Researcher: The target is a VapC toxin family PIN domain ribonuclease from Gammaproteobacteria: MIYCDTSSLVKLYIIEEHSLWVRETFREQELVTSKVALPEMFSALSRRFDEGTLTESQLQVLKTNILSDWETFTVLDFEELRAAEMVLEHHLRGFDAVHLATALLLQERVEQPVPFSTFDSRLHHAAVAAGLQVLSPEKRPTG

The starting minibinder has 77 residues: MPRRAVDLEDLTPEERAHYEEARREMRAALEKLAAEGKEPEDLTKEEAMELMFILVVFWWENRDDPLYRRILEKVEE

Predicted complex (target, then binder):
């Protein structure tokens, strides 16, 4: 299983850097996320549509695909107080803190390491500091 | 466990129309590539990106298709 934040999940639907790595890494995995990921993914689609990089039909098909896949994800509730603490401790945006808090609670409940995936730099560092195993593509030299 | 393709029978007529339009765009883009005799490796990064924006709508249906992977590899060079 992999806990995925929205920056990771969105790469399944929108072409961005590391989309190939995400698609290969997540291919045979149970994907776990928070309920907040759904509105976040729709926000990402909305921005692409507003920028003119998606047609109306593409937007609607992607919405349909996400909703269909959502039924197959393990979607967790979150604890707002623990997420609020993560905002202050790690200087995170609210939904990033929800992802961190949700992943930590999951790891506590299953009593084994839960791989965590994000492409947000601040959330990555917070997850490492909180003791999560963070998945990422191997960093390449600038060249 | 592989995600399933969307079942068109579960869609509203409006949702189905959007799906059909996006599929026509995908088919036209793939036919153009074939007519030009290009392999994905012959594309520029910009050409691959433009093509993949059309194709990504159907990523989950086509995730095992080597053509999609080869185009995406070109995008991510």
């Amino acid at each position: 299983m992999i806990y995925c934040d929205t920056s990771s999940l969105v790469k399944l639907y929108i072409i961005e850097e590391h989309s190939l790595w995400v698609r290969e890494t997540f291919r045979e995995q149970e994907l776990v996320t928070s309920k907040v990921a759904l509105p976040e993914m729709f926000s990402a689609l909305s921005r692409r549509f507003d920028e003119g990089t998606l047609t109306e039909s593409q937007l609607q098909v992607l919405k349909t695909n996400i909703l269909s896949d959502w039924e197959t994800f393990t979607v967790l509730d979150f604890e707002e107080l623990r997420a609020a603490e993560m905002v202050l401790e790690h200087h995170l945006r609210g939904f990033d803190a929800v992802h961190l808090a949700t992943a930590l609670l999951l790891q506590e409940r299953v009593e084994q390491p839960v791989p965590f995936s994000t492409f947000d730099s601040r959330l990555h560092h917070a997850a490492v500091a909180a003791g999560l195993q963070v998945l990422s593509p191997e960093k390449r030299p600038t060249g | 466990m592989p995600r399933r393709a969307v079942d068109l029978e579960d869609l509203t007529p409006e949702e189905r129309a959007h799906y059909e339009e996006a599929r026509r765009e995908m088919r036209a883009a793939l036919e153009k590539l074939a007519a030009e005799g290009k392999e994905p490796e012959d594309l520029t990064k910009e050409e691959a990106m433009e093509l993949m924006f059309i194709l990504v709508v159907f990523w989950w249906e086509n995730r095992d298709d080597p053509l999609y992977r080869r185009i995406l590899e070109k995008v991510e060079e």

Where does it sit?

Modeller: Its first helix lies along target Ser57 to Val61, its second meets target Ile15, and its third covers target Leu20. The loop after the second helix reaches target Arg23, Arg27 and Asn65. All structures and binding outcomes here are computed, not measured.

Researcher: In the binder's second helix, Phe53 hydrogen-bonds through its backbone to target Gln58. Is predicted binding worse after Phe53Asn?

Modeller: No, it is better, and this becomes the running best. Asn53 rests against target Ile15 and bonds to its backbone, which a phenyl ring cannot do.

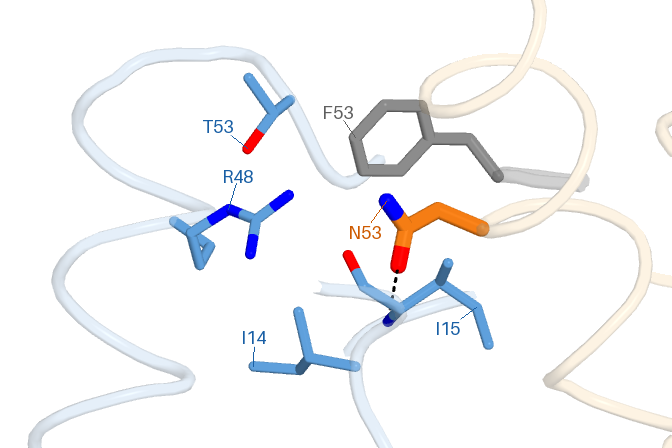
Phe53Asn near target Ile15, with the old side chain gray, the new orange and target residues blue. Here and below, any dashes link polar atoms that lie close in one sampled model; the text counts only contacts that most of the models share.

Researcher: Binder Ala22 touches target Ser57, and binder Val56 touches target Ile15. With Ala22Lys and Val56Arg, gain, loss or no real change?

Modeller: A large predicted loss, with no reliable placement of the binder. Either long, charged side chain might crowd the interface.

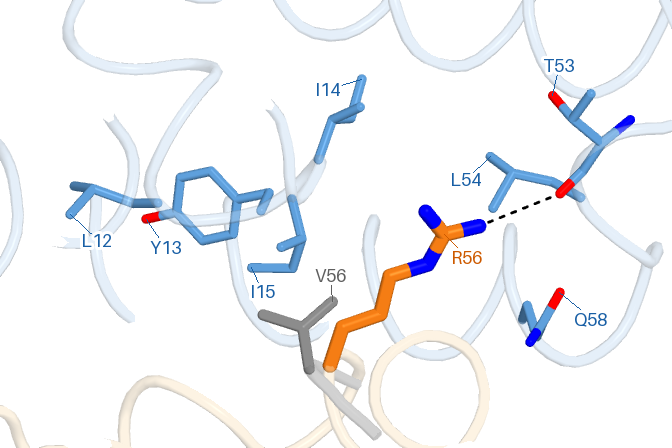
Val56Arg near target Tyr13 and Ile15.

Researcher: Third-helix Val75 also touches target Ile15. What is the consequence of Val75Ala?

Modeller: Essentially unaltered predicted binding. Alanine gives up that contact, which seems dispensable.

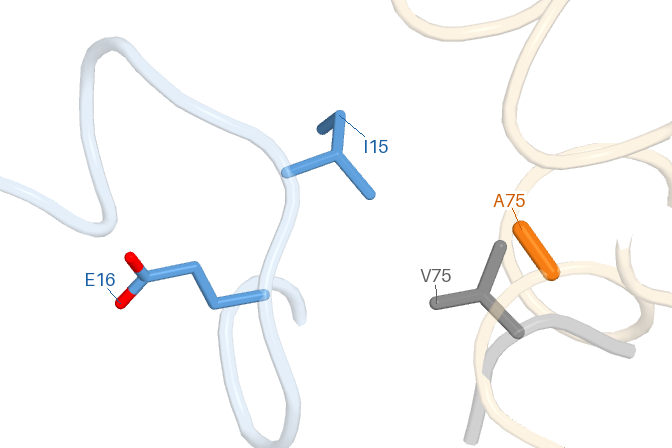
Val75Ala near target Ile15 and Glu16.

Researcher: Binder Glu76 bonds to the backbone of target His18, Ser19 and Leu20. Where does Glu76Phe land relative to the running best?

Modeller: Below it, as modelled. The ring lies against target Ile15, Glu16 and Glu17, probably a poor exchange for a polar group beside exposed backbone.

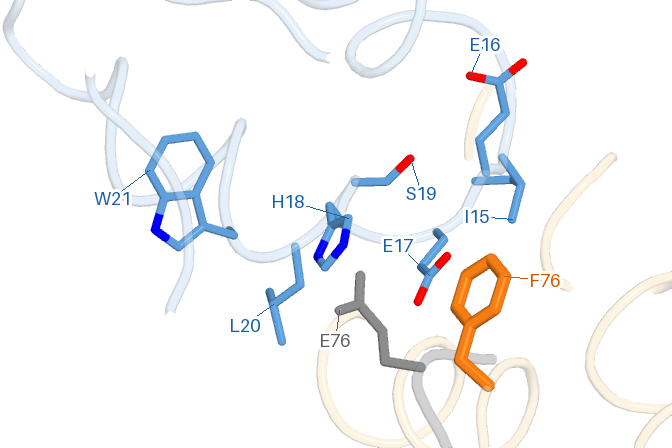
Glu76Phe near target Ile15 through Leu20.

Researcher: First-helix His18 bonds to target Ser57 and touches Gln60. Would His18Ile raise or lower binding?

Modeller: Lower it sharply, the prediction says, leaving no trustworthy bound structure. Isoleucine cannot make that hydrogen bond, which may be why.

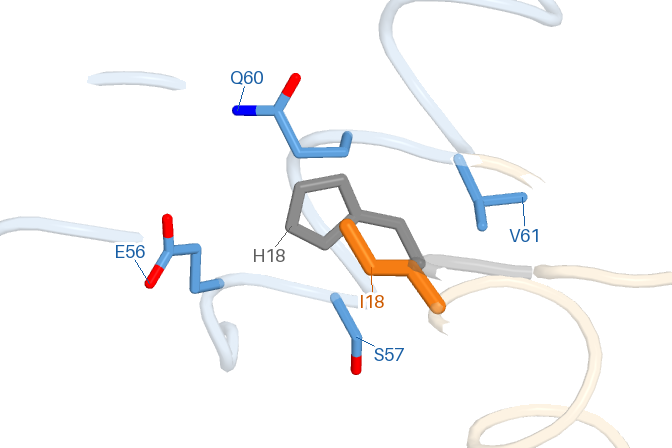
His18Ile near target Ser57 and Gln60.

Researcher: Binder Glu15 grazes target Thr64, and binder loop residue Trp59 leans on target Arg23. Is binding worse after Glu15Trp with Trp59Phe?

Modeller: Yes, it is predicted to be worse. The binder's placement is uncertain, so contacts offer no explanation, and neither edit can be singled out.

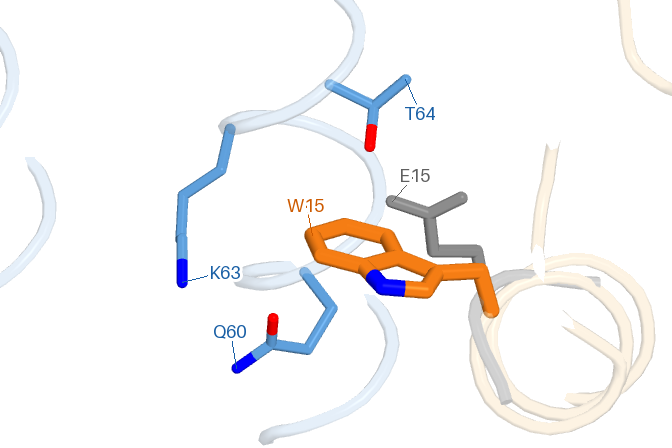
Glu15Trp near target Gln60 and Thr64.

Researcher: Arg3, in the binder's opening loop, contacts target Gln29, Leu31, Asp69 and Phe73. Suppose Arg3Asn comes with Trp59Tyr, beside target Arg23. Gain, loss or neither?

Modeller: No real change is predicted. Asn3 only brushes the target, while Tyr59 adds a hydrogen bond to target Arg23. The effects could be small or could cancel.

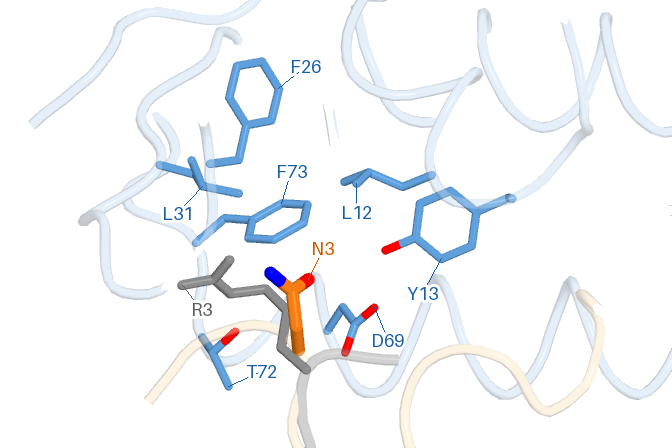
Arg3Asn near target Leu31, Asp69 and Phe73.

Researcher: Back at binder His18, bonded to target Ser57, what does His18Glu do?

Modeller: It reduces predicted binding. Glutamate still touches target Ser57 and Gln60 but lacks the hydrogen bond. Both replacements therefore suggest that this bond matters.

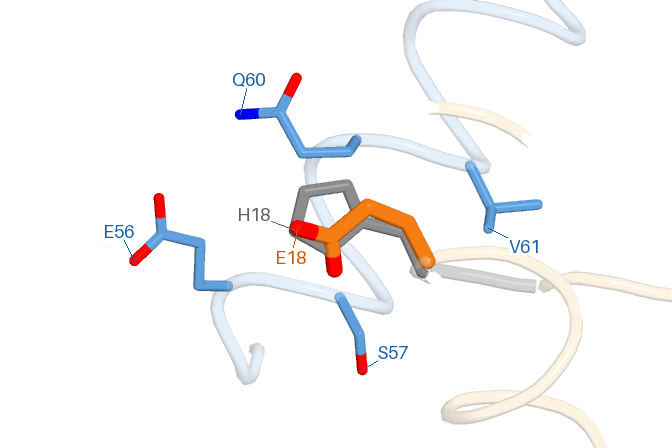
His18Glu near target Ser57 and Gln60.

Researcher: Binder Val57, just past the second helix, sits against target Gln58, Val61 and Leu62. Where does Val57Pro land when paired with Arg3Asn, beside target Asp69?

Modeller: Above the running best in predicted binding, so both carry forward. Pro57 keeps those contacts and a backbone bond to target Asn65, while Asn3 makes little contact. Proline may stiffen the loop helpfully, though neither edit is isolated.

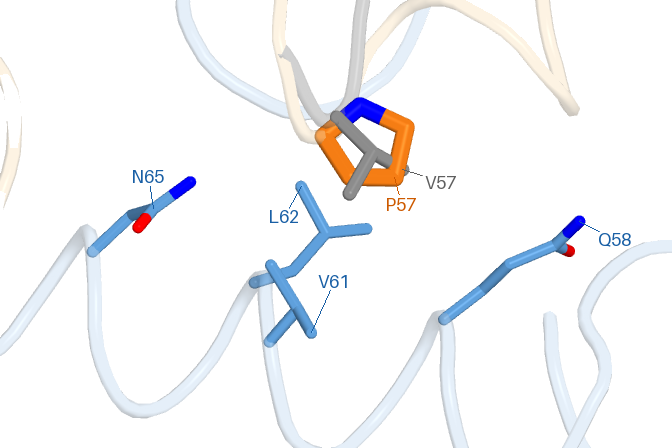
Val57Pro near target Val61, Leu62 and Asn65.

Researcher: Binder Glu76 still bonds to the backbone of target Ser19 and Leu20. Would Glu76Asn raise or lower binding?

Modeller: Neither, by prediction. Asn76 loses those bonds but stays against target Leu20, unlike phenylalanine. A modest polar residue may suffice.

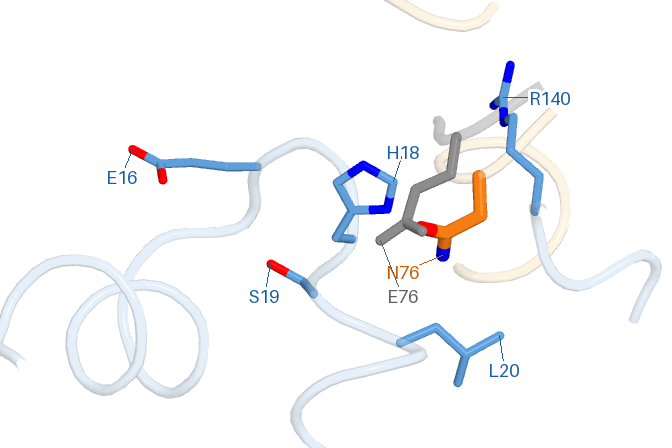
Glu76Asn near target Ser19 and Leu20.

Researcher: Binder loop residue Asp64 forms a salt bridge with target Arg27. Does Asp64Ala make a worse binder?

Modeller: Yes, computed binding falls. Alanine has no lasting target contact, and the lost charge pairing is the likely cause.

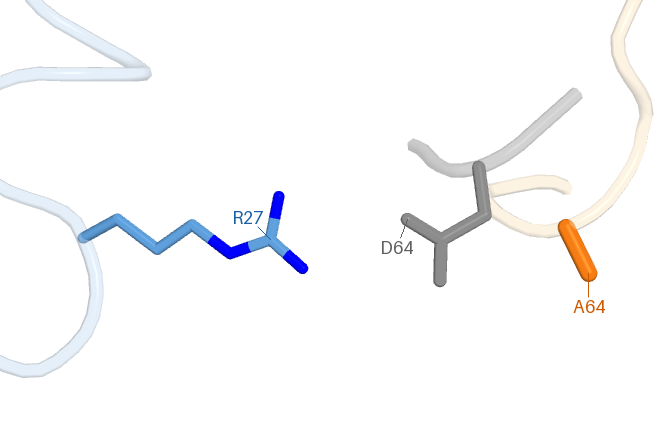
Asp64Ala near target Arg27.

Researcher: Binder Pro2 rests on target Leu31. Is Pro2Arg a gain, a loss or no real change?

Modeller: No real change in the prediction. Arg2 skims target Asp69 and Thr72, and binder Met1 picks up target Leu12, suggesting an adaptable terminus.

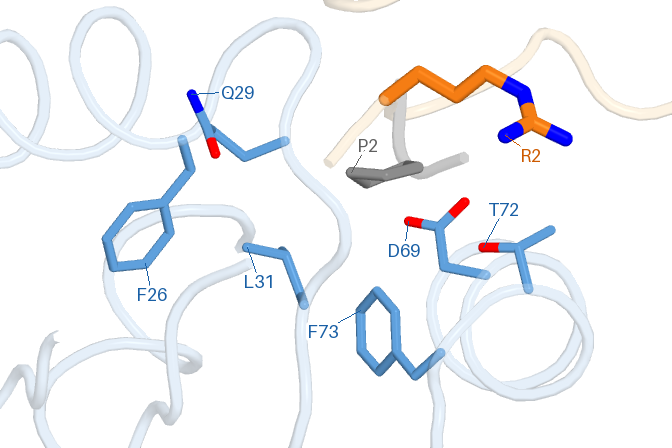
Pro2Arg near target Leu31, Asp69 and Thr72.

Researcher: Binder Trp60 lightly contacts target Leu12 and Asp69, while third-helix Leu72 covers target Ile15, Ser19 and Leu20. Summarise Trp60Val with Leu72Ile.

Modeller: Reduced predicted binding. Val60 has no stable contact, and Ile72 keeps only target Leu20. Thinner packing at either position could be responsible.

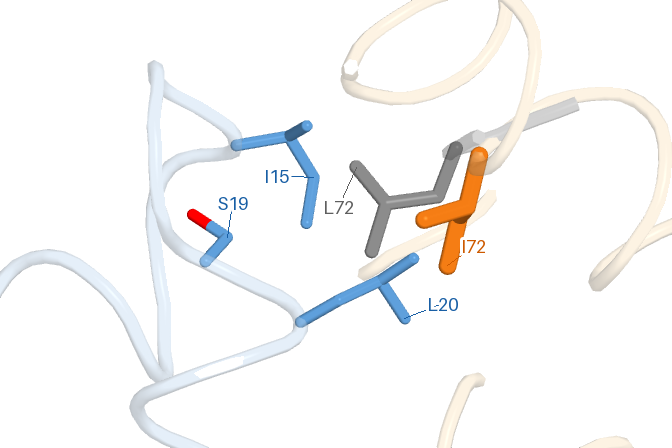
Leu72Ile near target Ile15, Ser19 and Leu20.

Researcher: Binder Asn53 now only grazes target Ile15, Arg48, Thr53 and Gln58. Where does Asn53Ser land?

Modeller: Below the running best, as computed. Serine brushes target Ile15 and Gln58. It may be too short for the bond asparagine sometimes makes, but such faint contacts don't settle it.

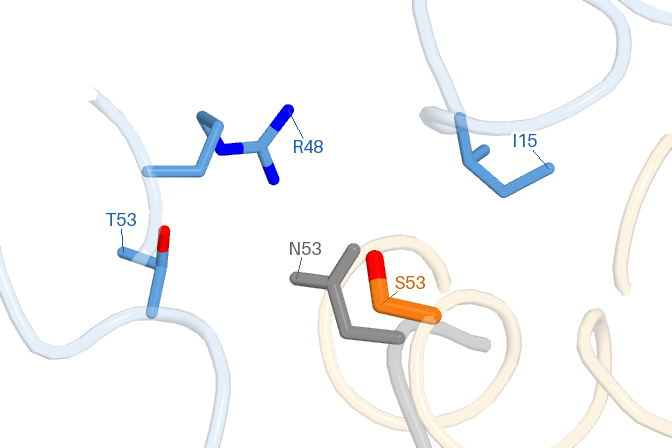
Asn53Ser near target Ile15, Arg48 and Thr53.

Researcher: Binder Pro57 nestles against target Gln58, Val61 and Leu62. Would Pro57Tyr raise or lower binding?

Modeller: It is expected to lower it greatly. Tyrosine keeps those contacts, but other binder residues lose theirs with target Ile15, Thr55 and Ser57. Its bulk may displace the neighbouring helices.

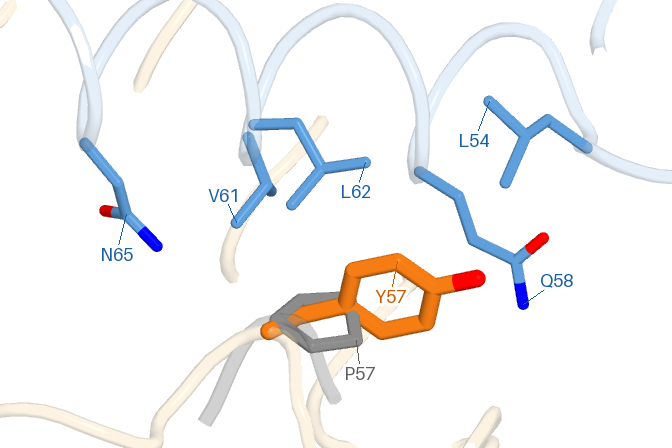
Pro57Tyr near target Gln58, Val61 and Leu62.

Researcher: Binder Ala22 touches target Ser57, and second-helix Met49 touches target Ile15. Is binding worse after Ala22Leu with Met49Ala?

Modeller: No, it is predicted to be about the same. Leu22 reaches target Gln58 and Val61 while Ala49 loses contact, possibly an even trade.

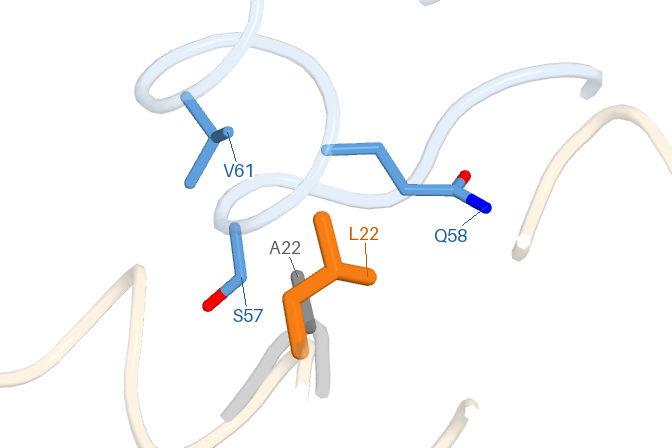
Ala22Leu near target Ser57, Gln58 and Val61.

Researcher: Val56, ending the binder's second helix, lies against target Ile15. With Val56Asn, gain, loss or no real change?

Modeller: A large predicted gain, and the edit is kept. Asn56 retains that contact and hydrogen-bonds to target Arg23 and the backbone of target Tyr13. Nearby, binder Trp60 gains a bond to the backbone of target Leu12. The compact amide seems to satisfy polar groups beside a hydrophobic patch, outweighing some lost first-helix contacts.

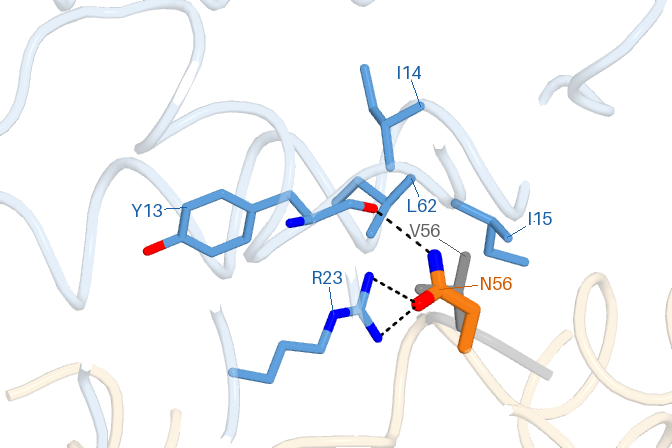
Val56Asn near target Tyr13, Ile15 and Arg23.

Researcher: Which design is best overall?

Modeller: The one carrying Arg3Asn, Phe53Asn, Val56Asn and Val57Pro, predicted to bind far better than the start, with a confidently modelled interface: MPNRAVDLEDLTPEERAHYEEARREMRAALEKLAAEGKEPEDLTKEEAMELMNILNPFWWENRDDPLYRRILEKVEE

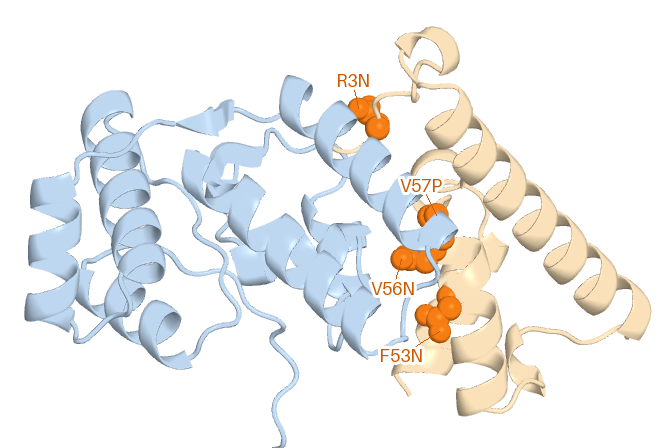
The final complex, with the target pale blue, the binder pale orange and the changed side chains as orange spheres.

Researcher: What does this target want from a binder?

Modeller: The predictions favor compact hydrogen-bonding side chains around target Tyr13 to Ile15: asparagine at binder position 56 above all, and also at 53. They favor proline at binder 57 against target Val61, although that gain comes paired with Arg3Asn. They also favor keeping binder His18 for target Ser57, binder Asp64 for target Arg27, and a polar residue at binder 76 beside target Leu20.

Binder positions 2 and 75 appear tolerant. The predictions argue against aromatic rings at binder 57 or 76 and serine at 53. With only paired edits as evidence, they also caution against long positive side chains at binder 22 and 56, Glu15Trp with Trp59Phe, and giving up the packing of binder Trp60 and Leu72.